User: The target is metallo-beta-lactamase domain-containing protein 1.

Target sequence: MTERVIDRETARETDRPRGNSAVHKILTTGYTLSTGPGVAATVSYVTDGDRHVIVDPGMVASRDRILGPLAELGLGPDDITDVVLSHHHPDNTMNVGLFGQARVHDHKAEYLHDQWTDRDAEGYELTPSLRLIRTPGHSPEDITLLAGTADGVVAFVGDLWWRPDGPAEDPVAPHRDTHRTSRLRVLAAADTIVPGHGGPFPAGKDAPL

Starting binder: SILEDLEVIEEFMQAVEDETELKRVLRVLNNYSSRFFGEEVYEKFEEENSGLGSEELKKKAIEFIRELKEKAAQ

Modelled complex:
């Protein structure tokens, strides 16, 4: 099973979302501490029309790090319509249960209450401005949410980049070529990258490969 | 491999349909070629092709990528 990524990508017109009406806010910025065991996910809120999306509700120092900023927006957990999981590691998924009314998305399915519906994330649009793509590398199942905004395209990439400084070589990634291809794809489609455990950074000339 | 990466970038460039996409893929090409071939390589490409319209610049970028692929294959 090796469909060449190149062949699939050359058959597509563009990765960018068709619309630009999405807005987003990072609810809490994640980290990987250099001393001690501390790890937290970057948890983002993205909205377009009637969709209220949480990306990667993972490990946080306390649940108020997610719920507090959400309440400042006038929202409770039951107002969230969708959760996007970039991949399935616990540090990126620990708090998905806060959002009991949401449709949960991963690379191959949607999950709503007790309903499992197969759906390939590759090219899937939650709205015209919110698009999923497969970006394997950190794990075989990673996806990226591309959000079209008035100010450009924002990519929520999970651990395709842990932080703005990379890492250049991801020690978890099983296949470096696949990982780099996914990074190149995101850099070609987005203007801003939101990583798994850090703050946003530009998809610029100096982004780590 | 470098050759496989350049094949991916060439396919991104071939799929470009507007100036916004062209700028993004040129930025990717700058990042990649600067890291693996040296900053002077992209700087020279950029100088030699300054002032071109988007369609001609895209064509020149594809030629540049193919030259890099030939170097990587040696």
């Amino acid at each position: 099973m090796t469909e060449r990524v190149i062949d699939r990508e050359t058959a597509r017109e563009t990765d960018r979302p068709r619309g630009n009406s999405a807005v987003h806010k990072i609810l809490t910025t994640g980290y990987t501490l250099s001393t001690g065991p501390g790890v937290a996910a970057t948890v983002s809120y993205v909205t377009d029309g009637d969709r209220h999306v949480i990306v990667d509700p993972g490990m946080v120092a306390s649940r108020d790090r997610i719920l507090g900023p959400l309440a400042e927006l006038g929202l409770g957990p039951d107002d969230i319509t969708d959760v996007v999981l970039s991949h399935h590691h616990p540090d990126n998924t620990m708090n998905v249960g806060l959002f009991g009314q949401a449709r949960v998305h991963d690379h191959k399915a949607e999950y709503l209450h007790d309903q499992w519906t197969d759906r390939d994330a590759e090219g899937y649009e939650l709205t015209p401005s919110l698009r999923l793509i497969r970006t394997p590398g950190h794990s075989p199942e990673d996806i990226t949410l591309l959000a079209g905004t008035a100010d450009g395209v924002v990519a929520f990439v999970g651990d395709l980049w842990w932080r703005p400084d990379g890492p250049a070589e991801d020690p978890v990634a099983p296949h470096r070529d696949t990982h780099r291809t996914s990074r190149l794809r995101v850099l070609a489609a987005a203007d801003t990258i939101v990583p798994g455990h850090g703050g946003p950074f530009p998809a610029g000339k100096d982004a780590p490969l | 491999s470098i050759l496989e990466d350049l094949e991916v970038i060439e396919e991104f460039m071939q799929a470009v349909e507007d100036e916004t996409e062209l700028k993004r893929v040129l930025r990717v090409l700058n990042n990649y070629s600067s890291r693996f071939f040296g900053e002077e390589v992209y700087e020279k490409f950029e100088e030699e092709n300054s002032g071109l319209g988007s369609e001609e610049l895209k064509k020149k970028a594809i030629e540049f990528i193919r030259e890099l692929k030939e170097k990587a294959a040696q």

The structures and the effect of each mutation are inferred from a model's predictions, not measured.

What happens when the binder changes glutamate 4 to arginine and glutamate 39 to glutamine?

Model: The design ranks far higher and becomes the running best. Glu4, in the binder's first helix, sits near the like charge of target Asp177, whereas Arg4 rests against that aspartate and forms a salt bridge. In the third helix, Gln39 gives up the glutamate's salt bridge to target Lys205. Turning repulsion into attraction is a plausible explanation, though this step cannot separate the mutations.

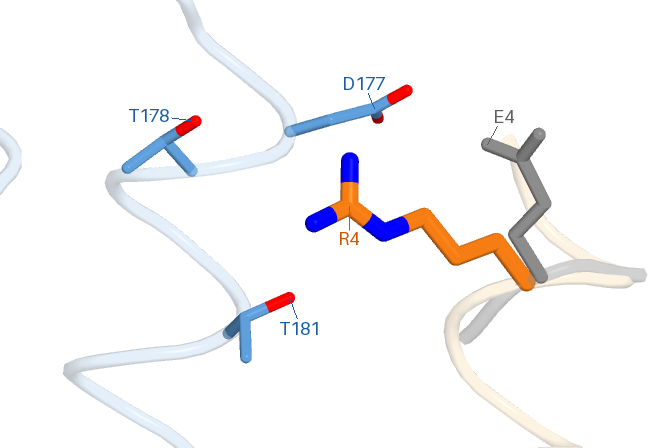
Glutamate 4 to arginine, with the old side chain gray, the new one orange, and target Asp177, Thr178 and Thr181 blue. Throughout, dashed lines are the polar contacts of just the one model drawn; a bond that most other predictions lack is treated as absent in the text.

User: What about returning arginine 4 to glutamate, keeping Gln39?

Model: Binding becomes far less likely, by the model. The arginine that pairs with target Asp177 is gone, and the binder cannot be placed reliably. This isolates position 4 and suggests that a positive charge suits it. Arg4 stays.

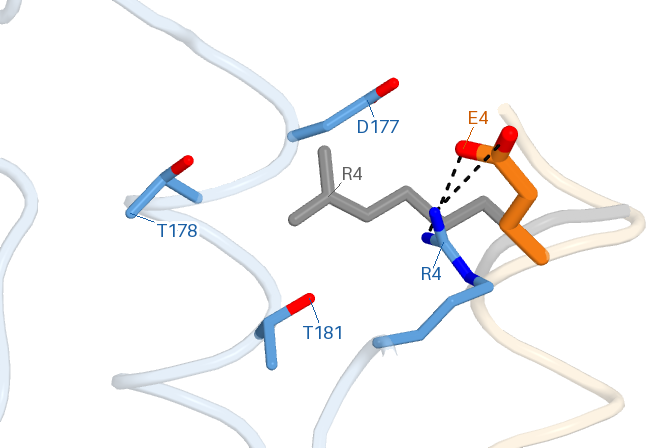
Arginine 4 to glutamate, near target Asp177, Thr178 and Thr181.

User: And glutamate 21 to glutamine with glutamine 39 to glutamate?

Model: This pair is expected to enhance affinity, and both mutations carry forward. In the second helix, Glu21 has a salt bridge to target Arg16, while Gln21 only grazes target Glu13 and Arg16. Position 39 has no lasting contact in either form. These contacts do not explain the gain.

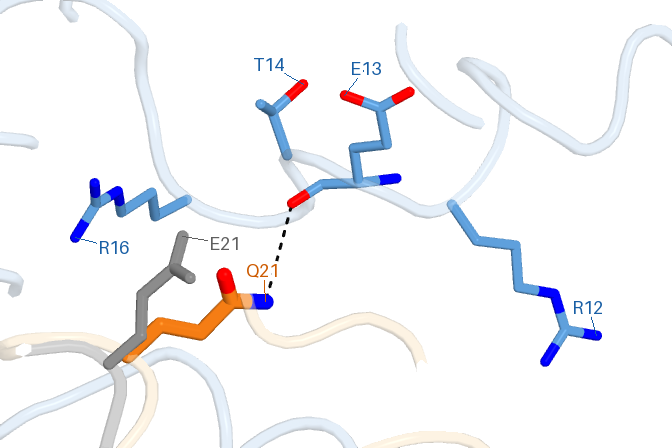
Glutamate 21 to glutamine, beside target Glu13, Thr14 and Arg16.

User: What does phenylalanine 12 to leucine do?

Model: It is predicted to strengthen binding, so Leu12 joins the running best. From the first helix, Phe12 lies against Leu184, Arg185 and Ala188 on a target helix. Leucine keeps the contacts with Leu184 and Ala188, and binder Val8 now reaches Leu184 too. A smaller hydrophobic side chain may let the helices fit together more comfortably.

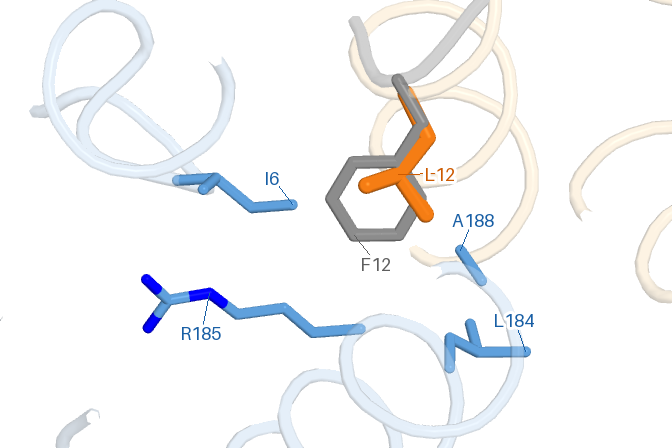
Phenylalanine 12 to leucine, facing target Leu184, Arg185 and Ala188.

User: How about glutamate 11 to aspartate with phenylalanine 36 to valine?

Model: The ranking is essentially unchanged, and neither is kept. In the first helix, Glu11 leans on target Arg8, and Asp11 makes a salt bridge with it. In the second, Val36 loses the phenylalanine's glancing contact with target Arg180 and Leu209. Preserving a charge and trimming a marginal contact may both be harmless, or their effects may cancel.

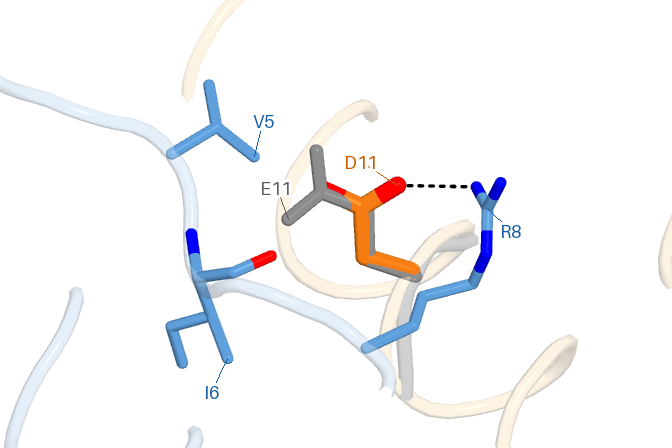
Glutamate 11 to aspartate, with target Val5, Ile6 and Arg8.

User: What comes of arginine 4 to aspartate and aspartate 5 to glycine?

Model: Predicted binding weakens sharply, so the running best stands. Asp4 replaces the salt bridge to target Asp177 with a like charge. Gly5 loses the aspartate's salt bridge to target Arg180 and only brushes target Leu184. Glycine also tends to destabilize helices, so either mutation could contribute.

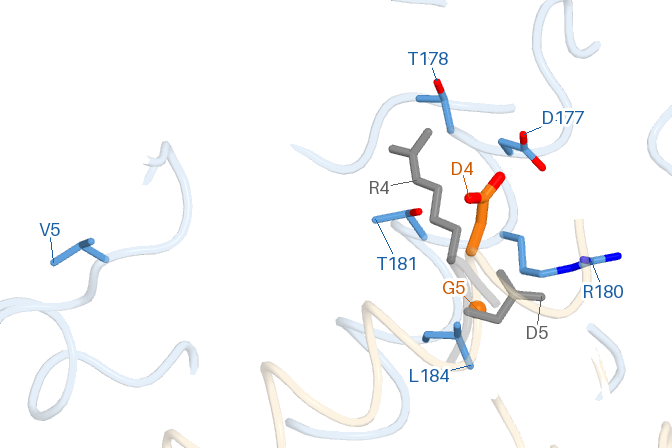
Arginine 4 to aspartate and aspartate 5 to glycine, near target Asp177, Arg180 and Leu184.

User: And aspartate 5 to asparagine with valine 8 to isoleucine?

Model: This variant ranks far lower and is dropped. In the running best, Asp5 pairs with target Arg180, and Val8 nestles against target Thr181 and Leu184. The variant has no dependable bound arrangement. Asparagine removes a charge and isoleucine adds bulk between the helices, but their separate effects are unknown.

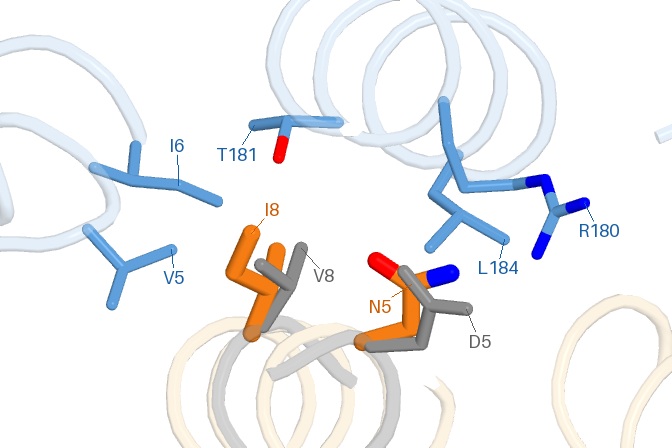
Valine 8 to isoleucine and aspartate 5 to asparagine, overlaid on the earlier design's pose near target Arg180, Thr181 and Leu184.

User: What about leucine 12 to tryptophan and glutamate 17 to arginine?

Model: By the model, the design is much less likely to bind, and it is set aside. Its position on the target becomes uncertain. Tryptophan may be too large where Leu12 meets target Leu184 and Ala188, consistent with leucine outranking phenylalanine. Meanwhile, Glu17, in the loop after the first helix, has a salt bridge to target Arg16 that arginine cannot make. Either could account for the fall.

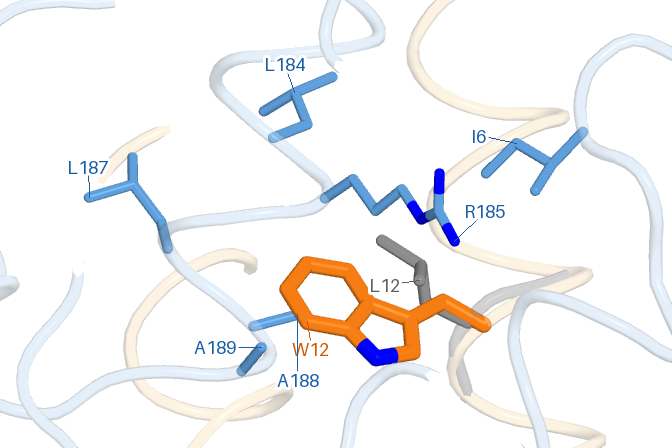
Leucine 12 to tryptophan, overlaid on the earlier design's pose beside target Leu184, Arg185 and Ala188.

User: How do alanine 15 to serine and asparagine 31 to isoleucine fare?

Model: They are expected to reduce affinity greatly and are not kept. Ser15, in the first helix, loses the alanine's contact with target Arg12. Asn31, in the second, hydrogen bonds to the backbone of target Gly204, Lys205 and Ala207. Ile31 still touches that loop, but its hydrocarbon side chain cannot form those bonds. Binder Arg27, Asn30 and Tyr32 also lose contacts along the loop.

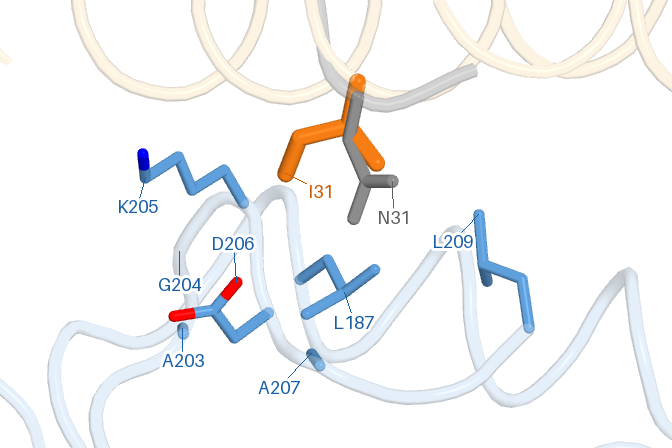
Asparagine 31 to isoleucine, with target Gly204, Lys205, Ala207 and Leu209.

User: And alanine 15 to serine alone?

Model: It ranks about level with the running best, which keeps Ala15. The contact with target Arg12 again disappears, while binder Phe36 settles against target Arg180. Since serine is tolerated, the previous step's drop most likely comes from Ile31.

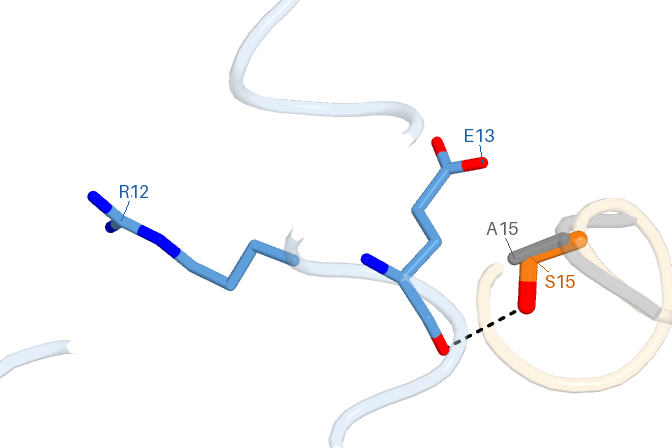
Alanine 15 to serine, beside target Arg12 and Glu13.

User: What happens with aspartate 5 to tryptophan and valine 28 to tyrosine?

Model: Much weaker binding is predicted, and the running best holds. The model finds no convincing placement for this variant. Tryptophan removes the acid that pairs with target Arg180, and tyrosine puts a large ring where Val28, in the second helix, fits against target Leu187 and Ala188. Lost attraction, crowding or both could be responsible.

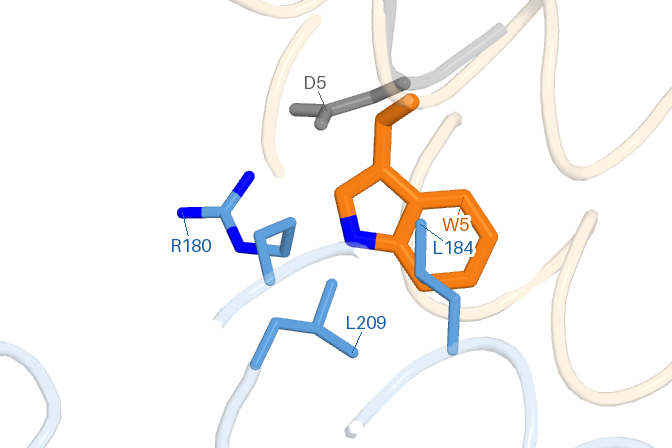
Aspartate 5 to tryptophan, overlaid on the earlier design's pose near target Arg180, Leu184 and Leu209.

User: What about glutamate 11 to threonine and glutamate 17 to leucine?

Model: The pair ranks lower and is left behind. Thr11 touches target Ile6 and Asp7 as well as Arg8. Leu17 lies against target Arg12 and Arg16, but the salt bridge to Arg16 is gone. The wider contact apparently does not make up for removing acids that face an arginine-rich stretch of the target's surface.

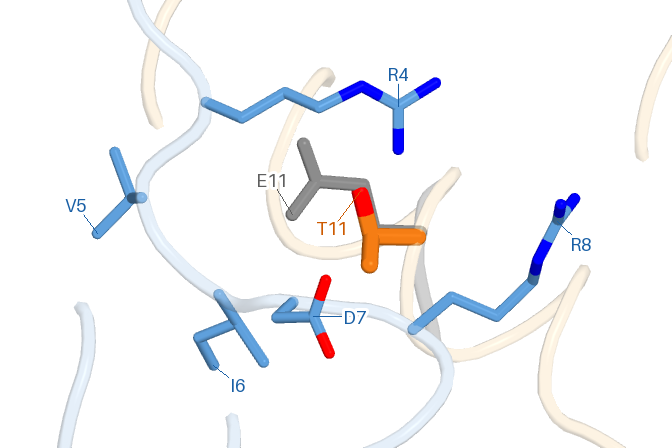
Glutamate 11 to threonine, next to target Ile6, Asp7 and Arg8.

User: And asparagine 31 to glutamine with phenylalanine 36 to methionine?

Model: Affinity is expected to fall, so neither carries forward. Gln31 keeps the backbone hydrogen bond to target Ala207 but loses those to Gly204 and Lys205. Met36 makes no stable contact. Binder Arg27 also loses its salt bridge to target Asp191, and binder Arg35 its bond to target Ala207. The longer amide may fit the loop less well, though methionine could share the blame.

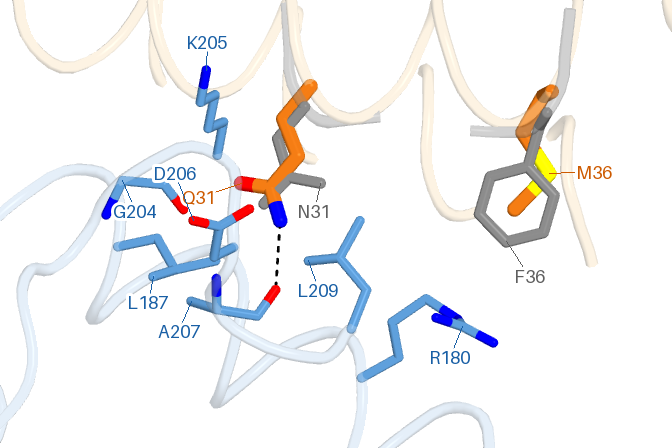
Asparagine 31 to glutamine and phenylalanine 36 to methionine, with target Arg180, Lys205, Ala207 and Leu209.

User: What do glutamate 11 to glycine and glutamate 17 to arginine do?

Model: They make binding far less likely, by the model, and are discarded. No trustworthy complex emerges. Glycine removes the side chain that meets target Arg8, and Arg17 would face the like charge of target Arg16. Both steps containing Arg17 rank far lower, but neither tests it alone.

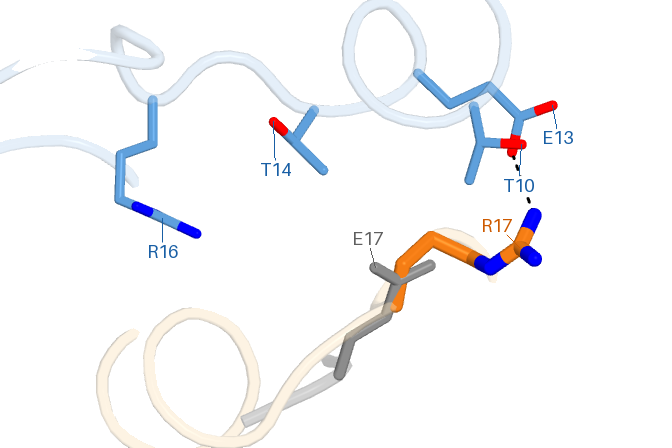
Glutamate 17 to arginine, near target Glu13, Thr14 and Arg16.

User: How does asparagine 31 to glutamate fare?

Model: It ranks far below the running best, so Asn31 stays. Glu31 touches target Lys205 but makes none of the asparagine's backbone hydrogen bonds, and binder Arg27 loses its salt bridge to target Asp191. Together with isoleucine and glutamine, this suggests that the loop favors a short amide, which can both donate and accept hydrogen bonds.

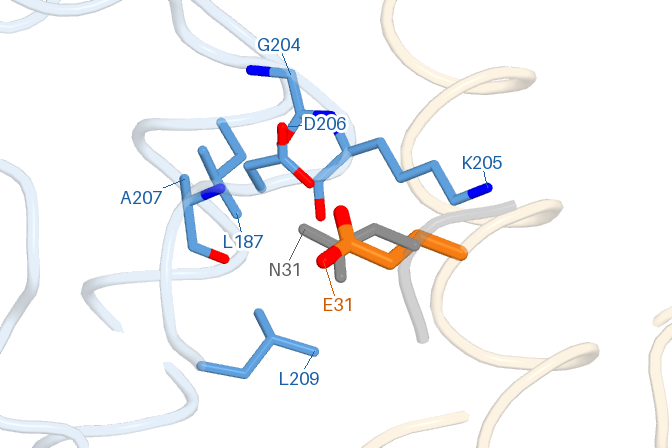
Asparagine 31 to glutamate, beside target Gly204, Lys205 and Ala207.

User: And glutamate 11 to lysine?

Model: A large loss of affinity is predicted, and Glu11 is retained. The glutamate rests on target Arg8, whereas lysine contacts target Ile6 instead. Repulsion from that arginine is a reasonable inference, and it fits the tolerance for aspartate here when paired with Val36.

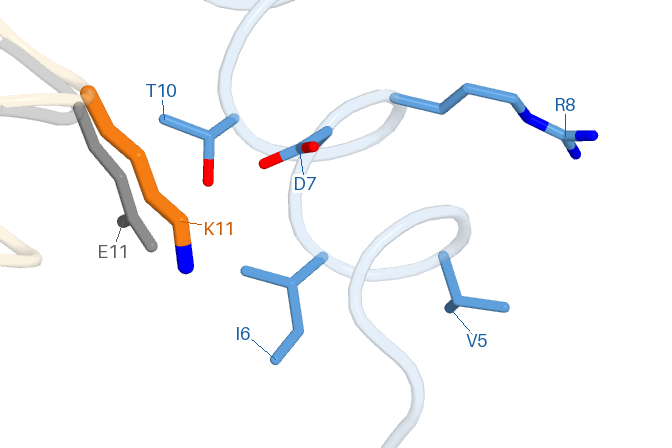
Glutamate 11 to lysine, with target Ile6, Asp7 and Arg8.

User: What comes of isoleucine 9 to methionine and phenylalanine 36 to aspartate?

Model: The design ranks far lower, and neither mutation is kept. Ile9, in the first helix, sits against target Leu184, which Met9 only skims. Asp36 loses the phenylalanine's light contact with target Arg180 and Leu209. Elsewhere, binder Asp5, Arg27 and Asn30 no longer rest against target Arg180, Gly204 and Lys205, respectively. The flexible methionine may fit more loosely, and a charge in place of an aromatic ring may unsettle the binder's fold, but this step cannot tell the two apart.

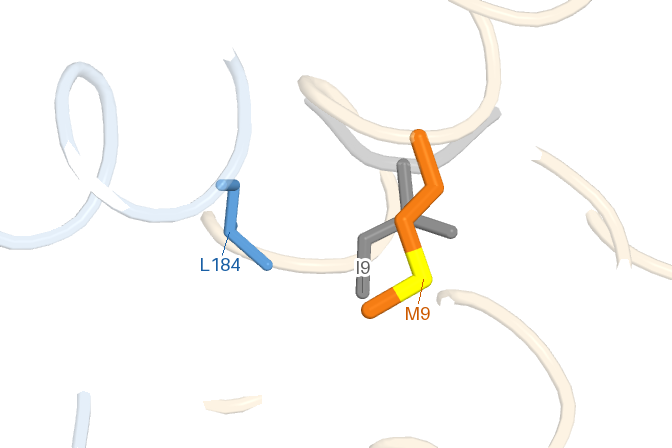
Isoleucine 9 to methionine, beside target Leu184.

User: What about glutamate 11 to aspartate with glutamine 21 to methionine?

Model: This combination is predicted to weaken binding greatly and is not adopted. Asp11 now touches the target's Arg4 instead of its Arg8. In the current running best, Gln21 hydrogen bonds to target Arg16, while Met21 merely lies against it. The earlier tolerance of Asp11 points toward methionine, but the aspartate sits differently here, so the cause remains uncertain.

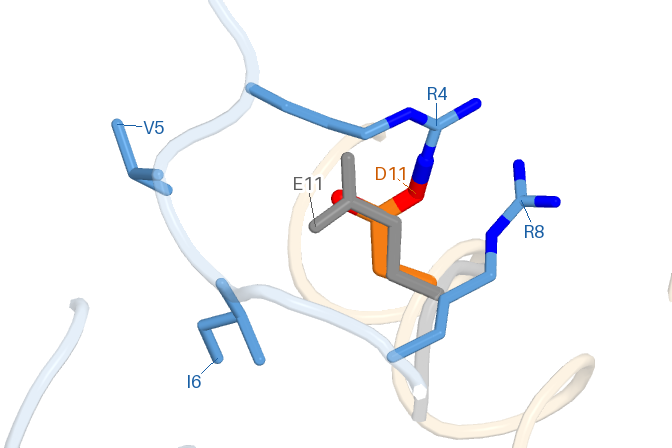
Glutamate 11 to aspartate, near target Arg4, Ile6 and Arg8.

User: Which design is the best overall?

Model: It is the one that differs from the start by glutamate 4 to arginine, phenylalanine 12 to leucine and glutamate 21 to glutamine. It ranks far higher than the starting binder, and its interface is predicted with confidence.

Final binder: SILRDLEVIEELMQAVEDETQLKRVLRVLNNYSSRFFGEEVYEKFEEENSGLGSEELKKKAIEFIRELKEKAAQ

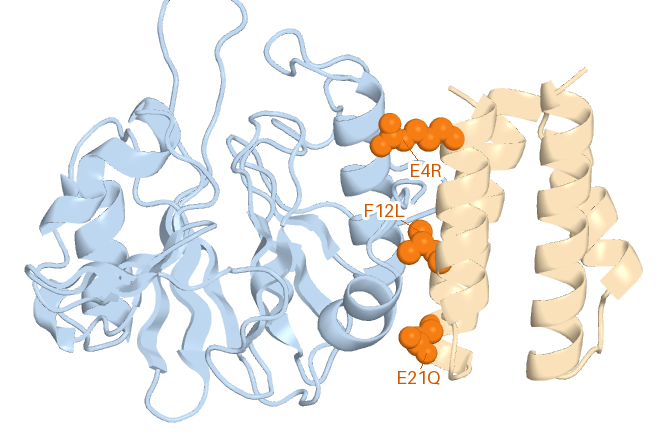
The whole final complex, with the target pale blue, the binder pale orange, and the side chains that differ from the start as orange spheres.

User: What does this target want from a binder?

Model: The predictions favor two helices that lay modestly sized hydrophobic side chains against target Thr181, Leu184, Leu187 and Ala188. Binder Val8, Ile9, Leu12 and Val28 fill that role. Leucine outranks phenylalanine at position 12, and variants with larger rings at 12 or 28 rank far lower, though each carries a second mutation.

Around this patch, the predictions favor complementary charges. The clearest cases are binder Arg4 opposite target Asp177 and binder Glu11 beside target Arg8, where reversing either charge alone is very costly. Paired mutations also support acids at binder positions 5 and 17, facing target Arg180 and Arg16, and a neutral, polar glutamine at 21.

Along the target's loop from Gly204 to Leu209, the model prefers the short amide of binder Asn31, which hydrogen bonds to the backbone. Binder Arg24 and Arg27 pair with target Asp191, and Arg27 and Arg35 add backbone bonds, although no step tests these arginines. Position 15 tolerates serine, and position 39 makes no lasting contact in the final design. By these predictions, a design should avoid reversing the favorable charges, crowding the hydrophobic patch or replacing Asn31.